# Shaping a nanobody against an Rrf2 family regulator

The target is an Rrf2 family transcriptional regulator from Chloroflexota. The site is an arginine-rich surface formed by a helix near the N-terminus and a short glycine-isoleucine-proline loop with its flanking helices.

Target sequence: MGLSRRADYGVRAMVEIASLPPDTRAVIPEIAARQGIPRVFLAKIIPKLAKAGLLRTSRGVSGGVALGQPAEEINLRQIIEAVDGPLALNHCSVRPENCPLHSCCPVLEVWCKAQEDLNRRLESTRLSDLVRRNRELQGAEKP

Starting nanobody: EVQLVESGGGLVQAGGSLRLSCVASGIIFDGYATAWYRQPPGNERDWVATIMDDETDYADSVKGRFTVSRDNAKNTLYLQMNSLEPEDTATYYCWDNYYGIWGQGTLVTVSS

A model of the two together, with the target as the first chain:
Amino acid sequence: MGLSRRADYGVRAMVEIASLPPDTRAVIPEIAARQGIPRVFLAKIIPKLAKAGLLRTSRGVSGGVALGQPAEEINLRQIIEAVDGPLALNHCSVRPENCPLHSCCPVLEVWCKAQEDLNRRLESTRLSDLVRRNRELQGAEKP
Amino acid sequence: EVQLVESGGGLVQAGGSLRLSCVASGIIFDGYATAWYRQPPGNERDWVATIMDDETDYADSVKGRFTVSRDNAKNTLYLQMNSLEPEDTATYYCWDNYYGIWGQGTLVTVSS
């Protein structure tokens, strides 16, 4: 069980929107074209991010979007969970008490600790950090 | 080695048709988006068409004339271009979204 395509594209969209100049609103067709994904697919992701308060959308102009919170207050776990719910290493690692083997499975203990580590890493990764790193990578590709 | 190789470009008269192919090696098209972009002479690269699973999307300038498709068994992305116009003249590039790689391009020239 890995990161879904929706969550991956959701993260990519958030980085792009956060990289725009201040007071710039993103236009969904332009985001889709830059990312090379279908507009209808992106249009399914944006409302989930908006419902979680990570984006704000405006009417009347081709679906303009902006961050709903400062980029330094948004972490990677919030983005992934807004799109797909909790990212689980296996079915039992999110809710171990619901696993029929949780009291007698030593492997489940390993999965639960790994899940905690994953969640901590995702929470410690801020959208602003990703934006900064993206700029560094773009600068390194420039001659 | 991961590669995308485009083919099928050439010279065609306005109103004509071409079919471009992009063969992937070293990767498998697996459900992430794959796309065609084009770079007209002296201009920047523009998005043309995208396919992800069965969903397709097109730039307004090519909608109704171009059809993107993908054959996962052959690891090949296609672009069927009909009713070609001189403004369709460009180098066409295949792009894989997951690996972030471009092909080397195939030149399409549409004459009046």
């Amino acid at each position: 069980m890995g990161l879904s395509r929706r969550a991956d594209y959701g993260v990519r969209a958030m980085v792009e929107i956060a990289s725009l100049p201040p007071d710039t609103r993103a236009v969904i067709p332009e985001i889709a074209a830059r990312q090379g994904i279908p507009r209808v697919f992106l249009a399914k992701i944006i409302p989930k991010l908006a419902k979680a308060g990570l984006l704000r959308t405006s009417r009347g102009v081709s679906g303009g979007v902006a961050l709903g919170q400062p980029a330094e207050e948004i972490n990677l776990r919030q983005i992934i969970e807004a799109v797909d719910g909790p990212l689980a290493l296996n079915h039992c690692s999110v809710r171990p008490e619901n696993c029929p083997l949780h009291s007698c499975c030593p492997v489940l203990e390993v999965w639960c600790k790994a899940q905690e580590d994953l969640n901590r890493r995702l929470e410690s990764t801020r959208l602003s950090d990703l934006v900064r790193r993206n700029r560094e990578l773009q600068g390194a590709e420039k001659p | 080695e991961v590669q995308l190789v485009e083919s099928g470009g050439g010279l065609v008269q306005a109103g004509g048709s071409l079919r471009l192919s992009c063969v992937a090696s070293g990767i498998i098209f697996d459900g992430y988006a794959t796309a065609w972009y084009r770079q007209p002479p002296g201009n920047e690269r523009d998005w043309v068409a995208t396919i992800m699973d069965d969903e397709t999307d097109y730039a307004d300038s090519v909608k109704g004339r171009f059809t993107v498709s993908r054959d996962n068994a052959k690891n090949t992305l296609y672009l069927q271009m009909n009713s070609l116009e001189p403004e369709d003249t460009a180098t066409y590039y295949c792009w894989d979204n997951y690996y972030g790689i471009w092909g080397q391009g195939t030149l399409v020239t549409v004459s009046s």

All structures and binding effects described here are computed predictions, not laboratory measurements. Residues are numbered sequentially along each chain, without an antibody numbering scheme. Every mutation is in the nanobody, and each variant is made from and compared with the best design so far, called the incumbent.

## Variant 1

Thr50 in CDR2 lies against the target's Gly36, Ile37 and Pro38, while Asn97 in CDR3 hydrogen-bonds to target Tyr9, Arg12 and the Gln35 backbone. What happens on mutating Thr50 to Ser and Asn97 to Gly?

Result: Predicted binding is improved, and this becomes the incumbent. Ser50 keeps a hydrogen bond to the target's Gly36 backbone, Gly97 retains only a backbone bond to target Arg12, and binder Glu55 gains contact with target Val40. Smaller side chains may let the surfaces settle together, though neither mutation is tested alone.

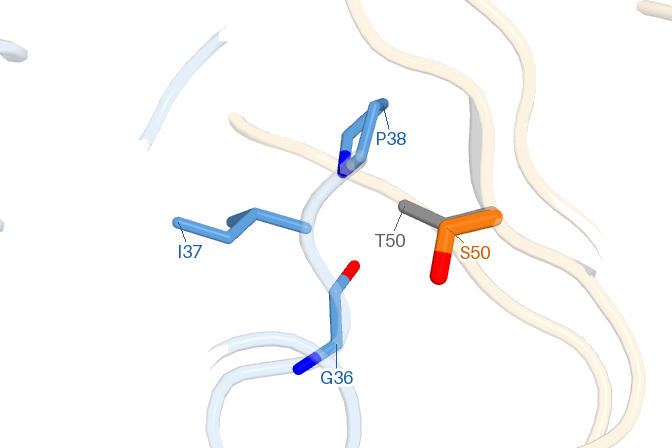
Thr50 to Ser beside target Gly36, Ile37 and Pro38, with the old side chain gray, the new one orange and target residues blue. The close-ups each come from a single predicted structure, whose polar contacts are dashed; the text goes by what most predictions agree on, which may be fewer bonds.

## Variant 2

In CDR3, Tyr98 only grazes target Arg12, and Tyr99 has no lasting contact. What do Tyr98 to Arg and Tyr99 to Arg do?

Result: The pair is predicted to boost binding and is carried forward. The arginines touch the target as little as the tyrosines do, so contacts do not explain the gain.

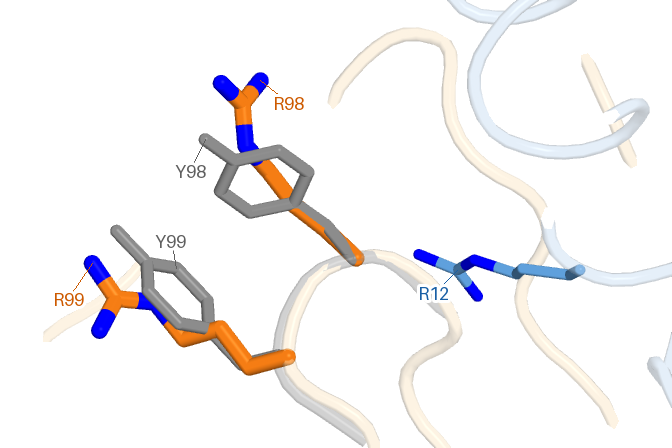
Tyr98 to Arg and Tyr99 to Arg, with target Arg12.

## Variant 3

Tyr32 in CDR1 rests against target Arg5, Asp8 and Tyr9 and hydrogen-bonds to Asp8. The binder's Tyr58 backbone bonds to target Arg39, and its Trp95 covers target Gln35 and Gly36. How do Tyr32 to Lys, Tyr58 to Trp and Trp95 to Phe fare?

Result: The variant is predicted to bind far worse, with no reliable placement on the target, and the incumbent stays. Lysine could pair with target Asp8, but may be a poor substitute for a broad ring.

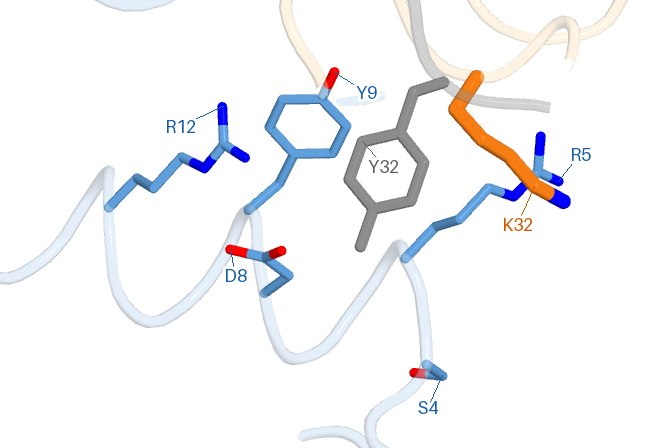
Tyr32 to Lys, overlaid on the incumbent's pose, near target Arg5, Asp8 and Tyr9.

## Variant 4

Binder Ala33 touches target Ile37 and bonds through its backbone to target Tyr9. In CDR3, Trp95 meets target Gln35 and Gly36, while Gly100 has no steady partner. What follows from Ala33 to Pro, Trp95 to His and Gly100 to Arg?

Result: The set is predicted to be advantageous and makes the new incumbent. Pro33 loses the backbone bond but nestles against target Tyr9 and Ile37. His95 makes no stable contact, and Arg100 lies against target Arg12 despite their like charges.

Binder Ala35 now touches target Gly36, and binder Tyr37 and Ser50 gain bonds to the target backbone at Arg34 and Ile37, respectively, although binder Met52 leaves target Tyr9. A stiffer CDR1 and less bulk at position 95 may seat the target loop more closely.

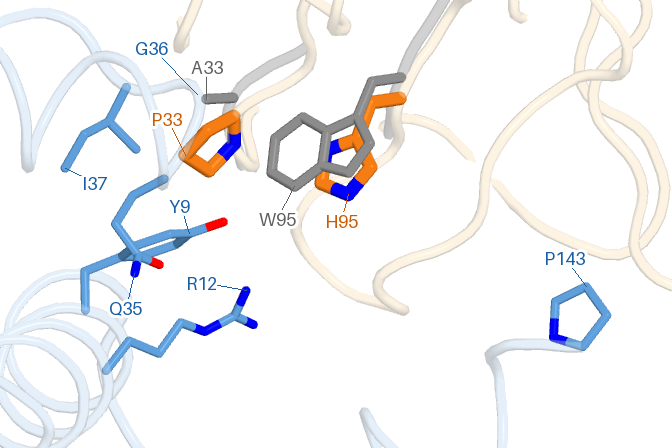
Ala33 to Pro and Trp95 to His, with target Tyr9, Arg12, Gln35, Gly36 and Ile37.

## Variant 5

Binder Tyr32 sits on the target's first helix, Ser50 bonds to the target loop, and Glu55 touches target Pro38 and Val40. What is the effect of Tyr32 to Gln, Ser50 to Gly and Glu55 to Tyr?

Result: Predicted binding is greatly reduced, and the incumbent stands. No dependable pose emerges, perhaps because both the ring at 32 and the hydroxyl at 50 are gone.

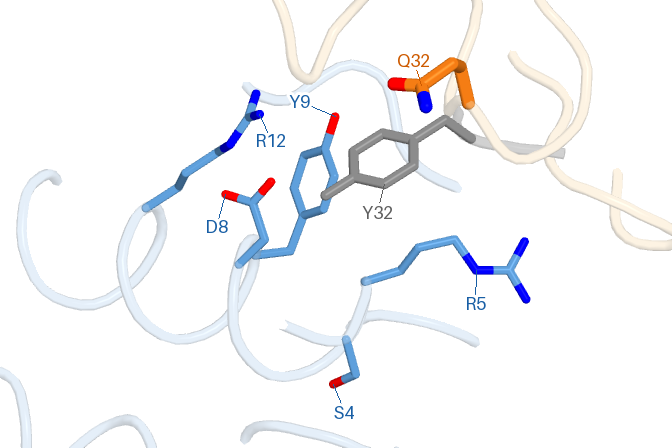
Tyr32 to Gln, superposed on the incumbent's pose, beside target Arg5, Asp8 and Tyr9.

## Variant 6

Binder Ser50 bonds to the backbone of target Gly36 and Ile37, while binder Arg98 brushes target Tyr9 and Arg12. What if Ser50 to Thr and Arg98 to Tyr restore the starting residues?

Result: This is predicted to be very harmful, so neither is kept. The binding geometry is uncertain. Threonine's extra methyl group may hinder a close fit, but position 98 could also contribute.

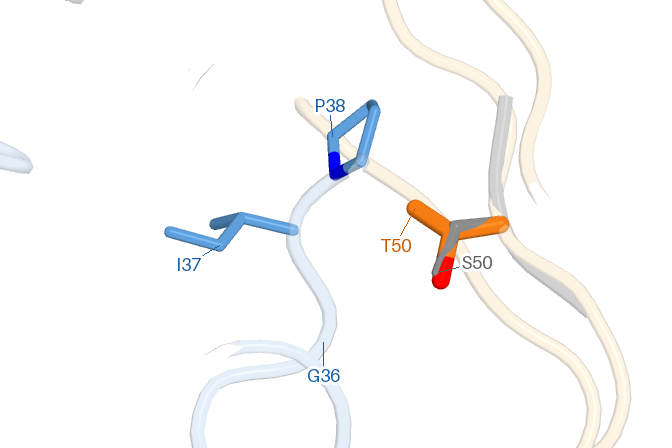
Ser50 to Thr against target Gly36, Ile37 and Pro38.

## Variant 7

Binder Pro33 and Ser50 both touch target Ile37, and the binder's Gly97 backbone bonds to target Tyr9 and Arg12. How does the design respond to Pro33 to Ala, Ser50 to Thr and Gly97 to Asn?

Result: It is predicted to bind much worse and is set aside. The restored residues recover their original contacts, and binder Glu55 gains a salt bridge to target Lys44. However, binder Ala35 leaves target Gly36, binder Tyr37 loses its bonds to target Arg34 and Gly36, and Thr50 lacks the bond to target Ile37. The fit around the loop seems to outweigh the added contacts.

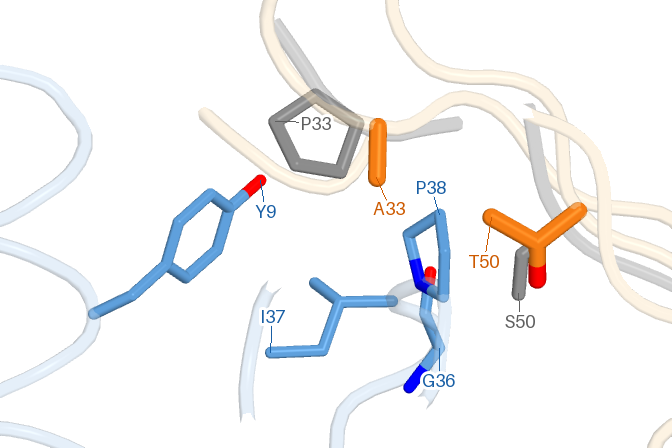
Ser50 to Thr and Pro33 to Ala, with target Tyr9, Gly36, Ile37 and Pro38.

## Variant 8

On the binder, Ser50 holds the target loop, Thr56 skims target Pro38, and Arg100 leans on target Arg12. What comes of Ser50 to Gly, Thr56 to Val and Arg100 to Leu?

Result: They are predicted to diminish binding sharply, and the incumbent remains. The variant cannot be placed with confidence. Leucine removes a like-charge pairing, but any benefit may be outweighed by losing serine's hydrogen bonds.

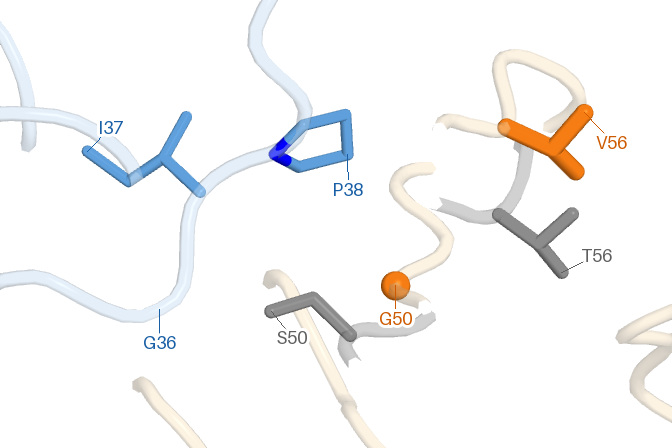
Ser50 to Gly and Thr56 to Val near target Gly36, Ile37 and Pro38.

## Variant 9

Binder Tyr32 bonds to target Asp8, and binder Ser50 fits against target Ile37 and Pro38. Where do Tyr32 to Leu and Ser50 to Tyr lead?

Result: Predicted binding falls steeply, leaving no trustworthy pose, and both are discarded. Leucine's side chain cannot hydrogen-bond, and tyrosine probably needs more room than position 50 offers.

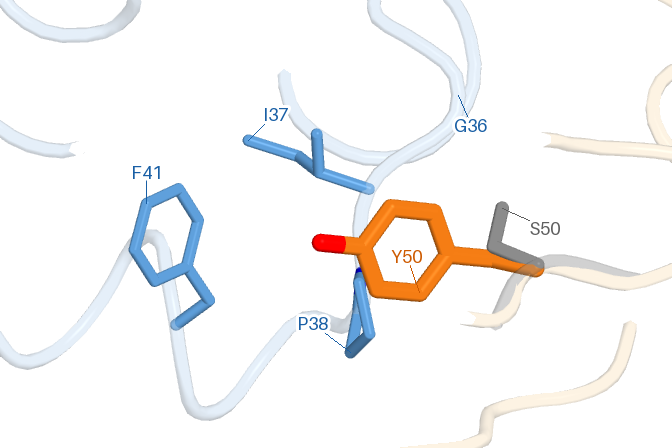
Ser50 to Tyr, laid over the incumbent's pose, with target Gly36, Ile37, Pro38 and Phe41.

## Variant 10

In CDR2, Asp53 and Asp57 form salt bridges with target Arg5 and Arg39, respectively, and binder Tyr32 also touches Arg5. What about Tyr32 to Arg, Asp53 to Ser and Asp57 to Glu?

Result: The trio is predicted to be severely damaging and is dropped. Its contacts are unresolved, but adding a positive charge and removing a negative one beside target Arg5 is plausibly unfavorable.

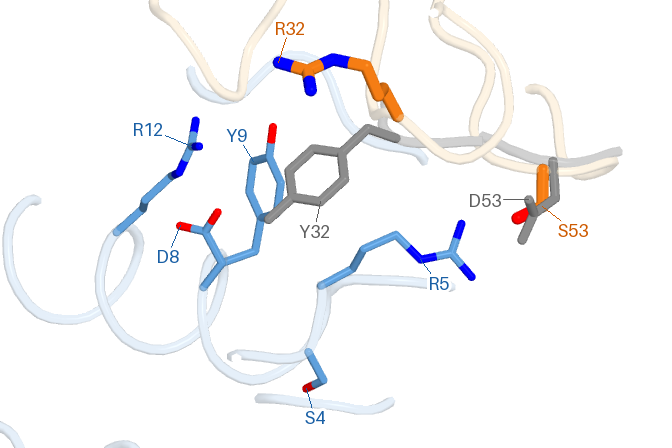
Tyr32 to Arg and Asp53 to Ser, overlaid on the incumbent's pose, near target Arg5, Asp8 and Tyr9.

## Variant 11

Binder Tyr32 covers part of the target's first helix, while Thr34 and Thr56 lightly touch target Gly36 and Pro38, respectively. How do Tyr32 to Asp, Thr34 to Tyr and Thr56 to Leu perform?

Result: The incumbent holds, as predicted binding is much reduced and no clear pose forms. Aspartate may repel target Asp8, and a bulky residue at 34 could disturb the nanobody's own packing.

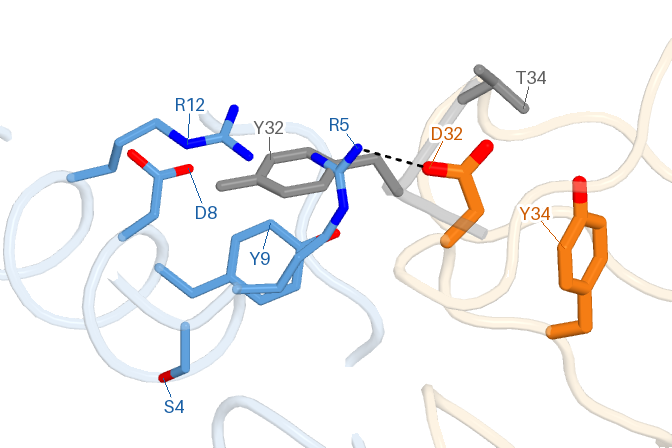
Tyr32 to Asp and Thr34 to Tyr, with target Arg5, Asp8 and Tyr9.

## Variant 12

Binder Asp53 pairs with target Arg5, and binder Thr56 hardly reaches target Pro38. What do Asp53 to Tyr and Thr56 to Leu bring?

Result: This variant is predicted to bind far worse and is not retained. Its placement is doubtful. The missing salt bridge is a likely cause, though the leucine cannot be ruled out.

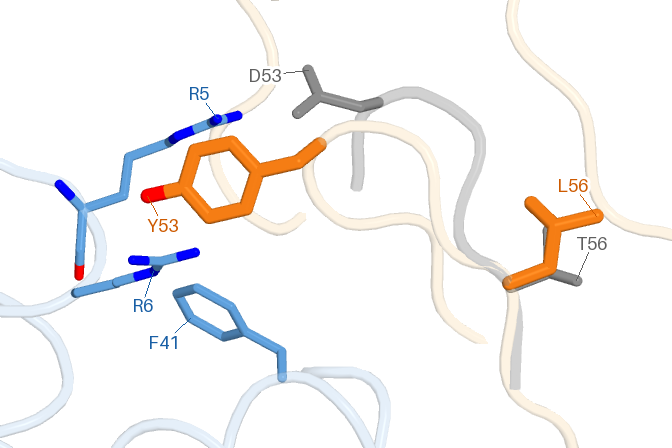
Asp53 to Tyr and Thr56 to Leu, superposed on the incumbent's pose, with target Arg5, Arg6 and Phe41.

## Variant 13

In CDR1, the Gly31 backbone bonds to target Arg5, which neighboring Tyr32 also touches. What happens with Gly31 to Glu and Tyr32 to Val?

Result: A large loss of binding is predicted, without a settled pose, so the incumbent stays. Valine lacks tyrosine's reach and hydroxyl, and replacing glycine may alter the shape of CDR1.

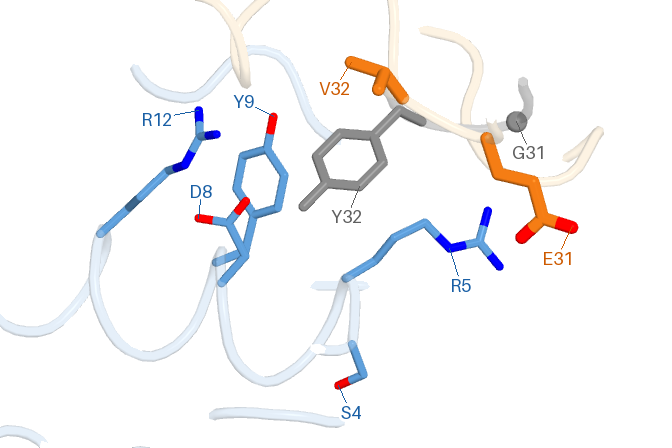
Tyr32 to Val and Gly31 to Glu, laid over the incumbent's pose, beside target Arg5, Asp8 and Tyr9.

## Variant 14

Binder Ser50 bonds to target Gly36 and Ile37, and binder Gly97 to target Tyr9 and Arg12. With binder Pro33 left in place, what do Ser50 to Thr and Gly97 to Asn do?

Result: The pair is predicted to be strongly harmful and is rejected. Asn97 regains its side-chain bonds, but Thr50 loses the bond to target Ile37. Binder Ala35, Tyr37 and Arg100 also lose their respective contacts with target Gly36, Arg34 and Arg12 through packing or hydrogen bonding. This agrees with variant 1 and suggests that the smaller pair permits closer seating.

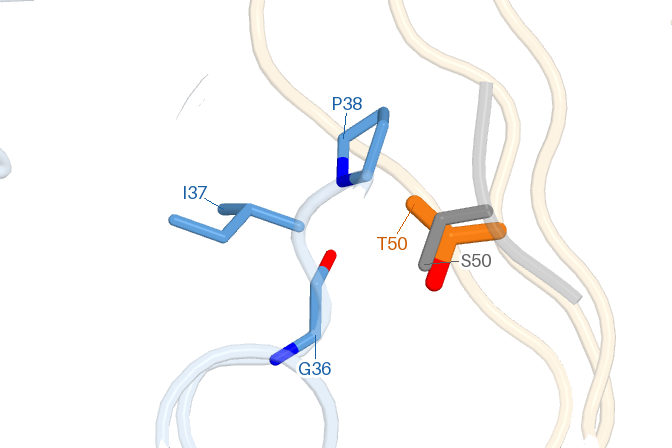
Ser50 to Thr beside target Gly36, Ile37 and Pro38.

## Variant 15

On the binder, Ala35 touches target Gly36, Met52 lies against target Pro38 and Phe41, and Arg100 meets target Arg12. How do Ala35 to His, Met52 to Phe and Arg100 to Trp fare?

Result: Predicted binding is heavily reduced, and none is adopted. No convincing arrangement appears, possibly because rigid rings crowd a close-fitting surface.

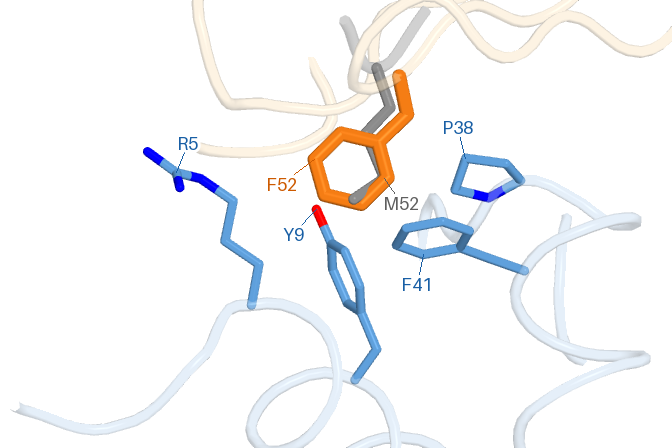
Met52 to Phe among target Arg5, Tyr9, Pro38 and Phe41.

## Variant 16

In CDR3, the Gly97 backbone and Arg100 both contact target Arg12. What follows from Gly97 to Ile and Arg100 to Gly?

Result: The mutations are predicted to diminish binding greatly, and the incumbent stands. The pose is unreliable, but branched isoleucine may obstruct the backbone's approach, while glycine at 100 has no side chain to pack.

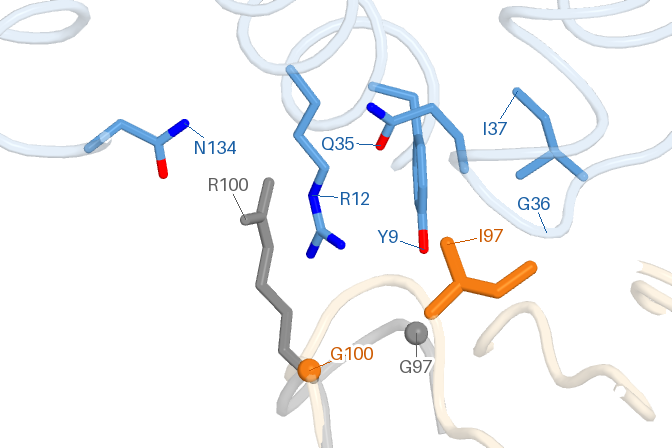
Gly97 to Ile and Arg100 to Gly, overlaid on the incumbent's pose, near target Tyr9, Arg12 and Gln35.

## Variant 17

Binder Met52 contacts target Pro38 and Phe41, whereas binder His95 has no regular partner. What is the effect of Met52 to Asp and His95 to Trp?

Result: The variant is predicted to bind much worse, lacks a well-defined pose and is discarded. A charge probably suits this hydrophobic patch poorly, and tryptophan may undo the fit gained in variant 4.

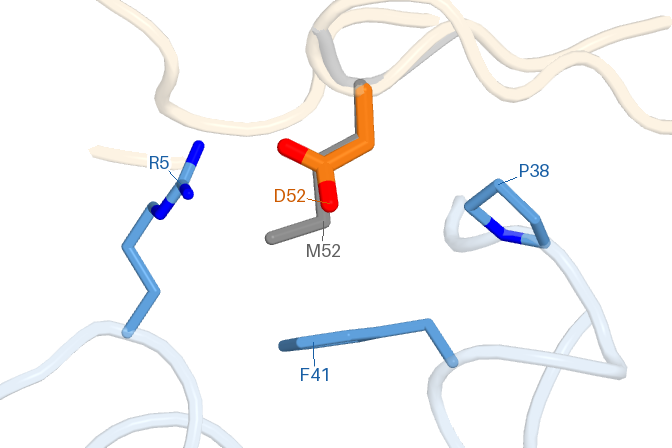
Met52 to Asp, superposed on the incumbent's pose, with target Arg5, Pro38 and Phe41.

## Variant 18

Binder Tyr32 and Asp53 both engage target Arg5, and binder Met52 rests on target Pro38 and Phe41. What comes of Tyr32 to Glu, Met52 to Tyr and Asp53 to Tyr?

Result: Together they are predicted to be highly damaging, so the incumbent remains. With no credible pose the cause is uncertain, but an acid near target Asp8, added bulk at 52 and a lost salt bridge could all contribute.

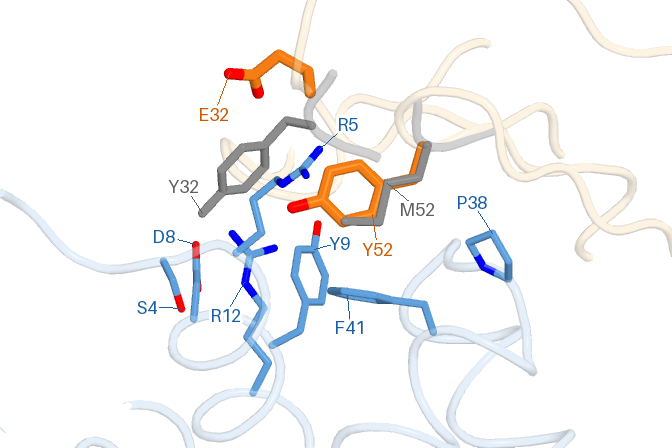
Met52 to Tyr and Tyr32 to Glu, laid over the incumbent's pose, with target Arg5, Asp8, Tyr9, Pro38 and Phe41.

## The resulting design

The best design overall is variant 4: EVQLVESGGGLVQAGGSLRLSCVASGIIFDGYPTAWYRQPPGNERDWVASIMDDETDYADSVKGRFTVSRDNAKNTLYLQMNSLEPEDTATYYCHDGRRRIWGQGTLVTVSS

It carries Ala33 to Pro, Thr50 to Ser, Trp95 to His, Asn97 to Gly, Tyr98 to Arg, Tyr99 to Arg and Gly100 to Arg. It is predicted to bind far better than the start, with moderate confidence in the modelled interface.

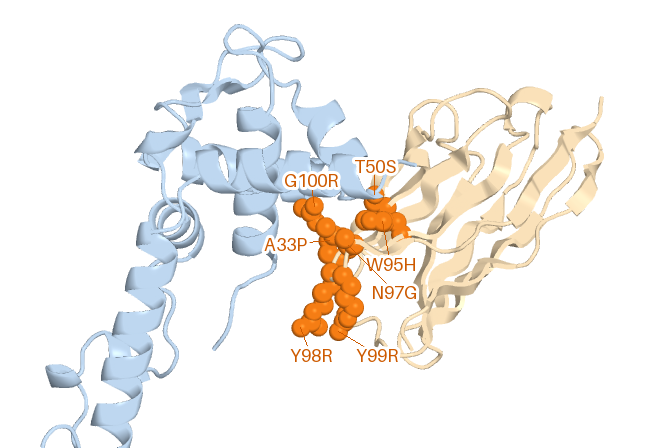
The final complex, with the target pale blue, the binder pale orange and side chains that differ from the start as orange spheres.

## What this target wants from a binder

Because mutations always come in groups here, preferences at single positions are inferences. Around the target's Gly36 to Pro38 loop, the predictions favor compact binder residues (Pro33, Ala35 and Ser50), with Ser50 and framework Tyr37 hydrogen-bonding to the target backbone. Flexible, hydrophobic binder Met52 suits the target's Pro38 and Phe41.

Along the target's first helix, they favor the ring and hydroxyl of binder Tyr32 and the unobstructed backbone of binder Gly97. The binder's acidic Asp53 and Asp57 complement target Arg5 and Arg39. The favored CDR3 also has His95 and arginines at 98 to 100, although contacts explain little of that preference.

The predictions argue against combinations that replace binder Tyr32, enlarge positions 50 or 97, remove the hydroxyl at 50, put a charge or ring at 52, or give up Asp53 or Arg100. Overall, they favor a close fit to the target loop over extra side-chain contacts elsewhere.